The target is a bacterial 6-carboxy-5,6,7,8-tetrahydropterin synthase: MKIAKDFHWEMAHRLPYHQGGCQNLHGHSYQLNVEISGTVLPNGMLMDYSDLKAIVKPLVDELDHAFLCSEDDELMKSFLKGKFFKVVYIPYYSTAENIAGYFLDKIAAQLKPHKHLRSLKIRVAETVNTYAEISVDL

The starting design is an 81-residue minibinder: GELGLGTEEGRAFAARIRKIAQELFEFAFAQEMNVTEEDVRRVARALRILVRRPGFTREAAEEIIRDAARKALARWRRERQ

This is the structural model for those sequences.
């Protein structure tokens, strides 16, 4: 059995070493799809959607309306100093692939106690037409 | 209009955003980056995400950011002489 829930947030970032438009400051309406699979419990559910939301929503809220800054982006770190913006620092580039991996790792760790779950799949989309997707066996 | 530009608060907000954007574009010109109309739109959207002010519309943001880019370019050119 599989269930999934969608989440969304607004976030600004840049890719400092990317050739082209992604090198400039820009933003997206991000979408996250979280899909889990496993065995349905005696109560007829794989997992309550409110419990899945309670795991995922705090992670999304950390990124919402923030600038996601690579720790090695010295230009943007200098620019952001003394500004009133919400900033979240990461130790890698803020690609959709890396953001998807971040959600996978954090969510998988919280799903571990649910022994009837078999897999987790994460999809992160920066646009309606493009996405990065990664999965893991639990 | 939606910024309340006839008010002291609206003018102060617009000036603050213009100064922030001008600093950003001065960094861009110092890195010899091209700044196009598409870049103006991208930066405007990013600042709307970061600021979260009611009435800071796409149109108002683009106008402020475009003006900031022009001013940054003019300053950069003077300093190279």
């Amino acid at each position: 059995m599989k269930i999934a829930k969608d989440f969304h947030w607004e976030m600004a970032h840049r890719l400092p070493y990317h050739q082209g438009g992604c090198q400039n400051l820009h933003g997206h309406s991000y979408q996250l799809n979280v899909e889990i699979s496993g065995t349905v419990l005696p109560n007829g559910m794989l997992m309550d959607y409110s419990d899945l939301k309670a795991i995922v929503k705090p992670l999304v809220d950390e990124l919402d309306h923030a600038f996601l800054c690579s720790e090695d982006d010295e230009l943007m770190k200098s620019f952001l100093k003394g500004k009133f913006f919400k900033v979240v620092y990461i130790p890698y580039y803020s690609t959709a692939e890396n953001i998807a991996g971040y959600f996978l790792d954090k969510i998988a760790a919280q799903l571990k106690p649910h022994k009837h779950l078999r897999s987790l799949k994460i999809r992160v989309a920066e646009t309606v037409n493009t996405y990065a997707e990664i999965s893991v066996d639990l | 209009g939606e910024l309340g530009l006839g008010t002291e608060e609206g003018r102060a907000f617009a000036a603050r955003i213009r100064k922030i954007a001008q600093e950003l574009f001065e960094f861009a010109f110092a890195q010899e980056m091209n700044v196009t109309e598409e870049d103006v739109r991208r930066v405007a959207r990013a600042l709307r995400i970061l600021v979260r002010r009611p009435g800071f519309t796409r149109e108002a943001a683009e106008e402020i950011i475009r003006d900031a880019a022009r001013k940054a370019l003019a300053r950069w050119r003077r300093e190279r002489q």

At the site, the binder's first helix lays I20, L24 and F27 against a greasy target surface that includes L25, L75, F79, F84 and F85, while binder E23 forms a salt bridge with target K83. The second helix brings A46, I49 and L50 to the target's strands around A12, G27 and F67. Every structure and outcome here comes from computation, not measurement. Each variant puts substitutions into the template, the best binder so far.

With F27->Y + R45->T, predicted binding weakens sharply, and no reliable pose emerges. Tyrosine adds a hydroxyl where F27 meets the target's nonpolar L75 and F79, while threonine may be too short to keep R45's hydrogen bond to target S29. Either could be costly.

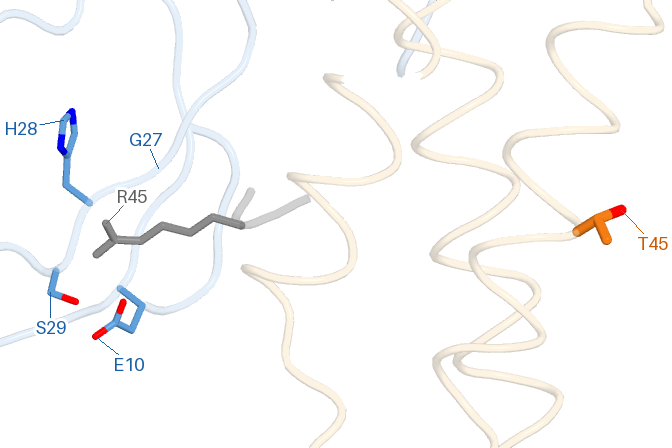
R45->T laid onto the starting pose near target E10, G27, H28 and S29, with the old side chain gray, the new one orange and target residues blue. Only one of the repeated predictions is pictured each time, with dashes for its possible hydrogen bonds; the description keeps to bonds found in a majority of the models.

For L24->M + Q31->A, the model expects binding to fall steeply and cannot place the binder with confidence. Q31 only grazes target L75, whereas L24 sits against target L25 and F79, making the longer, more flexible methionine the likelier problem.

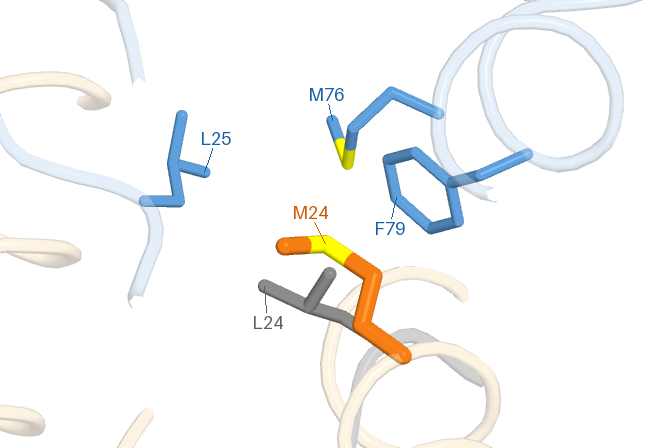
L24->M overlaid on the starting pose beside target L25, M76 and F79.

In the presence of A46->L + L50->W, modelled binding appears greatly diminished, with no dependable pose. A46 lies against target L25 and H26, and L50 among target A12, A66, F67 and F85. Enlarging both may overfill the space.

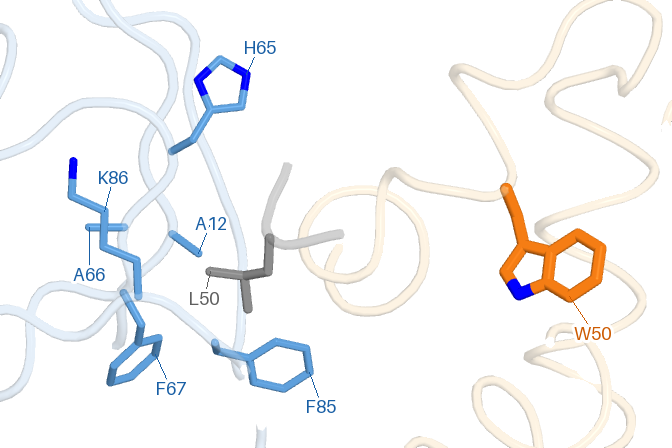
L50->W overlaid on the starting pose near target A12, A66, F67 and F85.

With R16->L + F27->Y, predicted binding again drops heavily and the pose is unresolved. Leucine should be compatible with R16's neighbor, target F84, so suspicion falls on the recurring tyrosine and its hydroxyl.

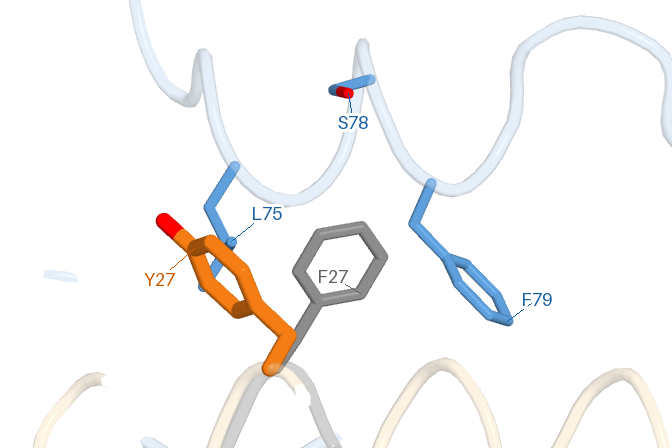
F27->Y overlaid on the starting pose beside target L75, S78 and F79.

For R16->E + F27->L, the model expects binding to rise substantially, and this becomes the template. E16 only brushes target F84, while L27 keeps target L75 and F79 and adds C22. Binder L24 also reaches target C22, and binder F25 and A28 meet target Q23, although some second-helix contacts go, including D39's hydrogen bond to target N24. The smaller leucine may let the helix settle differently, but the charge reversal could also contribute.

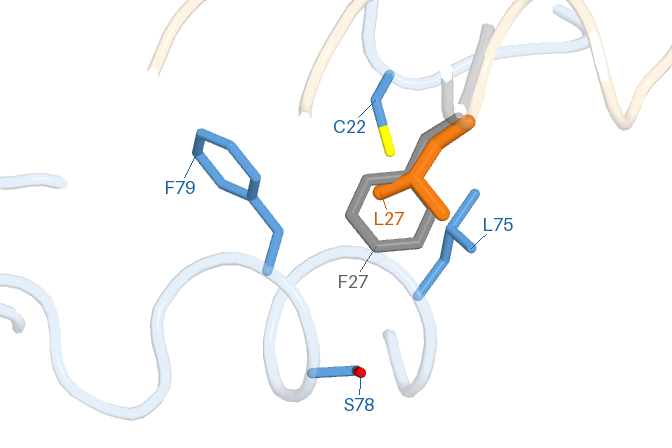
F27->L with target C22, L75, S78 and F79.

In the presence of L24->M + N34->R, predicted binding appears diminished. M24 keeps leucine's partners, but position 34 loses its backbone hydrogen bond to target Q23, and binder F25 and A28 leave that residue too. Methionine may subtly shift the helix.

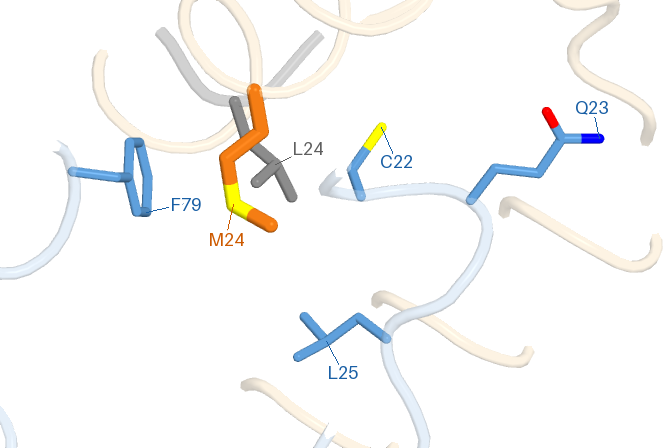
L24->M with target C22, Q23, L25 and F79.

With L24->M + R80->H, computed binding weakens severely, leaving no trustworthy pose. R80, on the third helix, has no lasting contact with the target. M24 has now fared poorly with three different companions, suggesting that target C22, L25 and F79 suit leucine's branched shape.

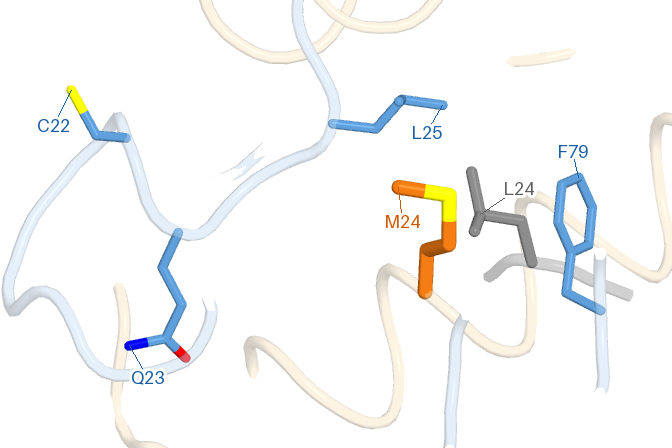
L24->M with target C22, Q23, L25 and F79.

For A46->V + L47->F, the model expects binding to rise, and both join the template. Here A46 touches only target L25, whereas valine also reaches A12 and H26. F47 keeps leucine's contact with target F85, now ring against ring. Binder F25 moves from target Q23 to C22, and other contacts with Q23 lapse. Modest added bulk plausibly fills space, though neither substitution can claim the gain alone.

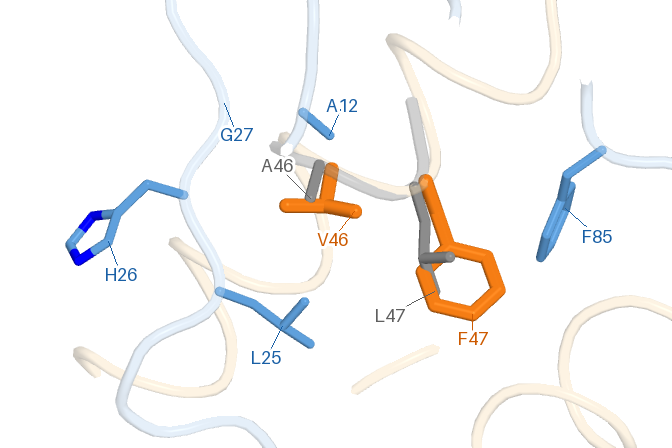
A46->V + L47->F with target A12, L25, H26, G27 and F85.

In the presence of E8->P + N34->R, predicted binding appears unaffected, so the template stays. Position 8 remains off the interface, and loop position 34 goes from grazing target Q23 to a backbone hydrogen bond with it. Arginine's harmlessness here points further toward M24 in their earlier pairing.

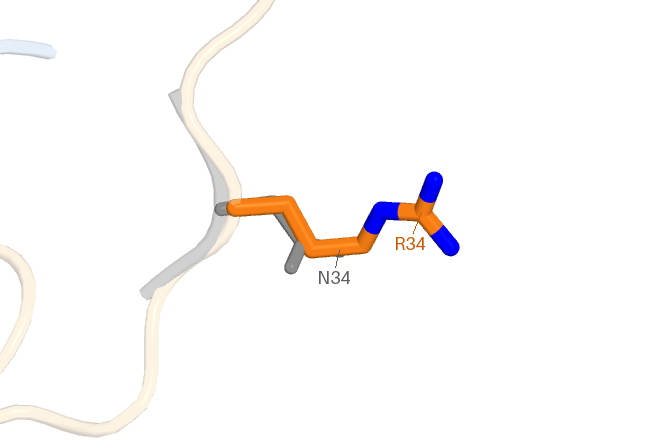
N34->R, with no target residue close enough to be drawn.

With I49->V + L50->M, modelled binding weakens. The shorter valine keeps target E10, M11 and H65 but loses G27, while methionine keeps target F67 and F85 but loses A66. Both remain hydrophobic, so the cost probably lies in how closely they fit the strands.

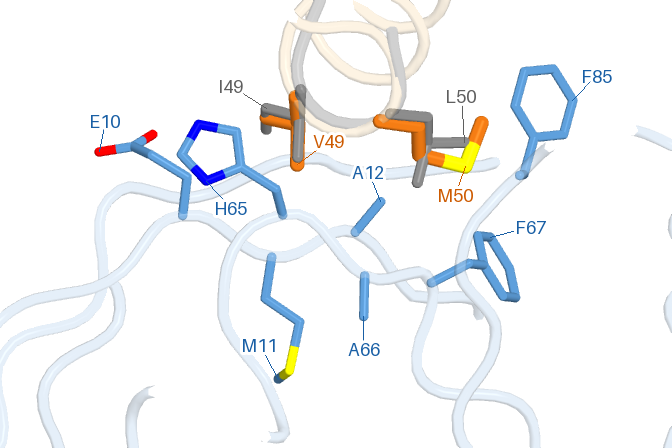
I49->V + L50->M with target E10, M11, A12, H65, A66, F67 and F85.

For R42->K + R52->K, the model expects binding to hold, and the template is unchanged. K42 gives up arginine's hydrogen bond to the backbone of target Q23 and only skims target L25 and H26. K52 still rests against target H65. With the charges conserved, that hydrogen bond seems dispensable.

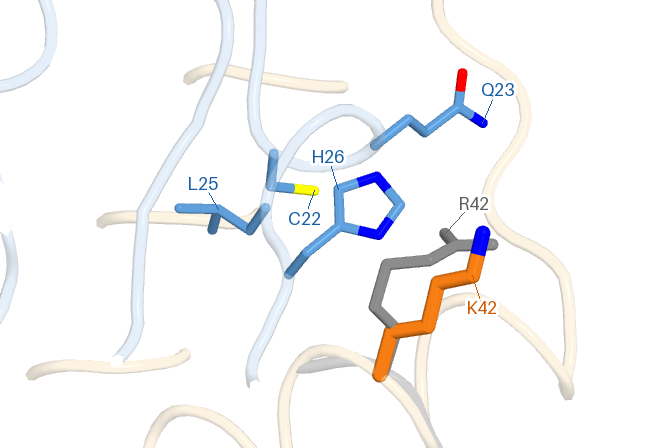
R42->K with target C22, Q23, L25 and H26.

In the presence of E16->S + F25->L, computed binding appears essentially unchanged, and neither is kept. Serine loses the contact E16 has with target F84 in the current template, and leucine at binder position 25 scarcely reaches target C22. Both contacts look peripheral.

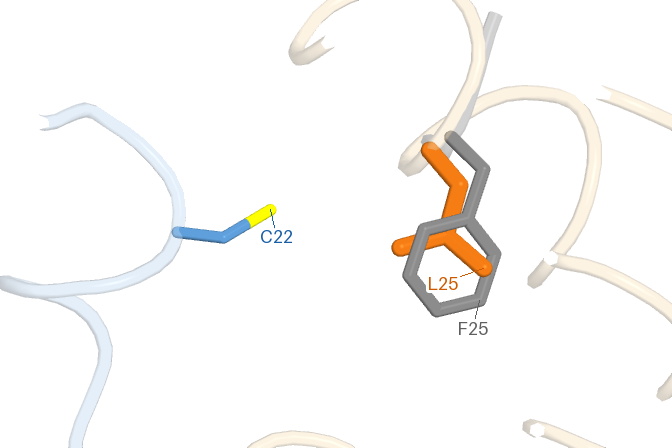
F25->L beside target C22.

With M33->Q + I49->Q, predicted binding weakens greatly. Q33 loosens methionine's hold on target Q19, G20 and Q23. Q49 gains a hydrogen bond to target E10 but loses M11 and H65. Farther away, binder I20 leaves target K83 and F84, and E23's salt bridge breaks, despite some new contacts nearby. A hydrogen bond may be poor compensation for isoleucine's nonpolar packing.

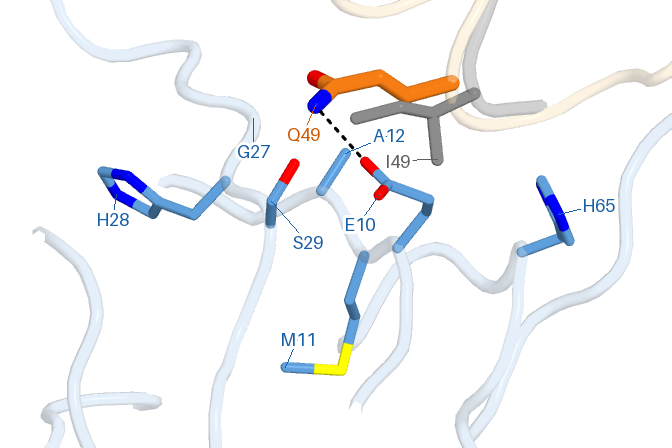
I49->Q with target E10, M11, G27 and H65.

For E16->L + M33->P, the model expects binding to stay level, leaving the template in place. L16 still meets target F84, while proline gives up the contacts with target Q19, G20 and Q23 altogether. Since these seem expendable, I49->Q is the likelier cause of the previous loss.

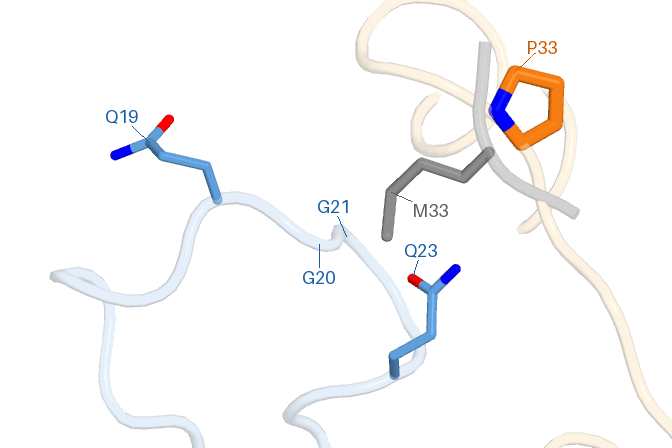
M33->P near target Q19, G20, G21 and Q23.

In the presence of E16->D + E23->F, predicted binding appears much diminished. D16 retains target F84 and F23 retains target F79, but phenylalanine cannot form the salt bridge to target K83. Binder I20, L24 and L27 also lose target F84, L25 and F79, respectively. Given the tolerance at position 16 so far, E23 probably helps seat this helix.

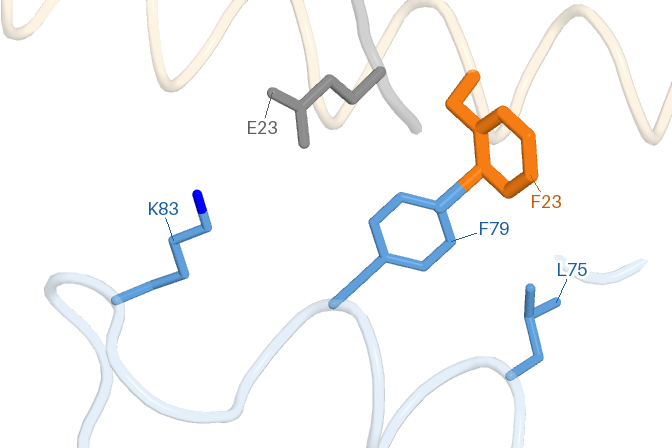
E23->F with target L75, F79 and K83.

With F25->V + V51->F, modelled binding weakens. V25 no longer reaches target C22. F51, just past the second helix, keeps valine's partners, target F84 and F85, but binder F47 loses target F85 and binder L50 loses target A66. The larger ring may displace its neighbors, although valine at 25 could share the cost.

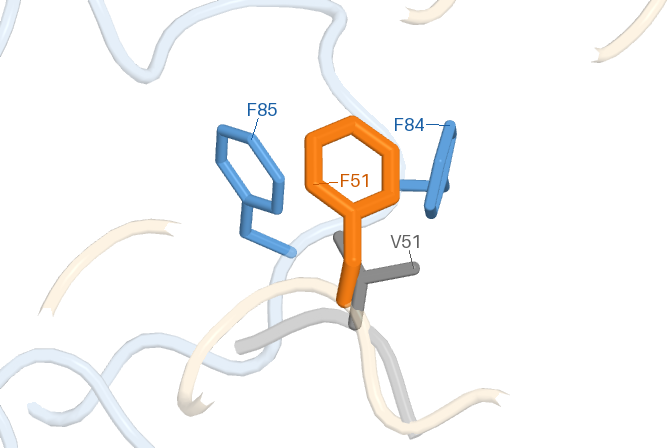
V51->F with target F84 and F85.

For A28->F + D39->Q, the model expects binding to hold, so neither is carried forward. Where alanine just grazes target C22, phenylalanine spreads over target R14, G21, C22, L75 and M76. Q39 stays marginal near target Q23, and binder L24 loses target L25. The contacts do not readily explain why so much added packing brings no gain.

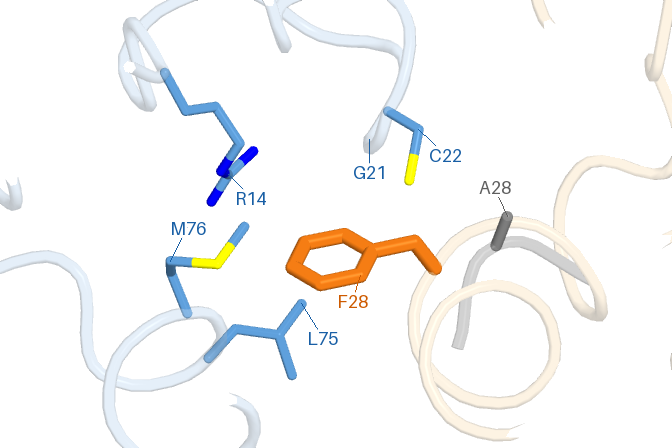
A28->F with target R14, G21, C22, L75 and M76.

The best design overall carries R16->E + F27->L + A46->V + L47->F. Its interface is modelled with confidence, and it is predicted to bind far better than the start: GELGLGTEEGRAFAAEIRKIAQELFELAFAQEMNVTEEDVRRVARVFRILVRRPGFTREAAEEIIRDAARKALARWRRERQ

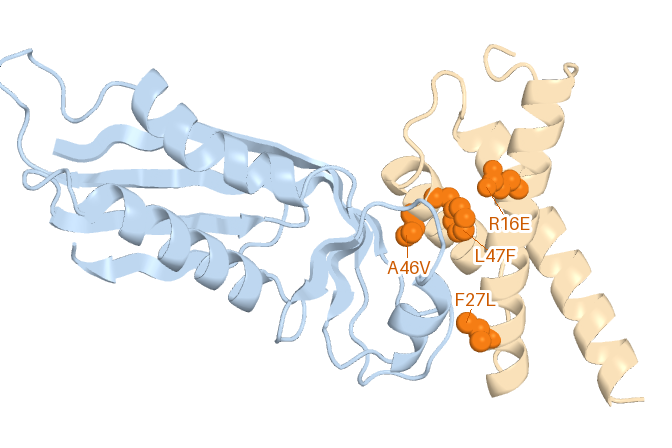
The final complex, with the target pale blue, the binder pale orange and side chains that differ from the start as orange spheres.

The predictions favor closely fitted nonpolar side chains on both helices. On the first, they favor leucines at binder positions 24 and 27 against the target's C22, L25, L75 and F79 patch, with glutamate at 23 paired to target K83. Binder I20 lies against target F79, F84 and F85, though it is never varied. On the second, they favor valine at 46 together with phenylalanine at 47, isoleucine at 49 and leucine at 50 against the target's strands and F85, followed by a compact valine at 51. Binder R45, hydrogen-bonded to target S29, is prudent to keep.

Binder positions 16, 28, 33, 34 and 39 appear more forgiving, and lysine serves at 42 and 52. Because substitutions come in pairs, individual blame remains an inference. With that caution, the predictions argue against methionine at 24, tyrosine at 27, losing the acid at 23, a shorter or polar residue at 49, methionine at 50, and large rings at 50 or 51.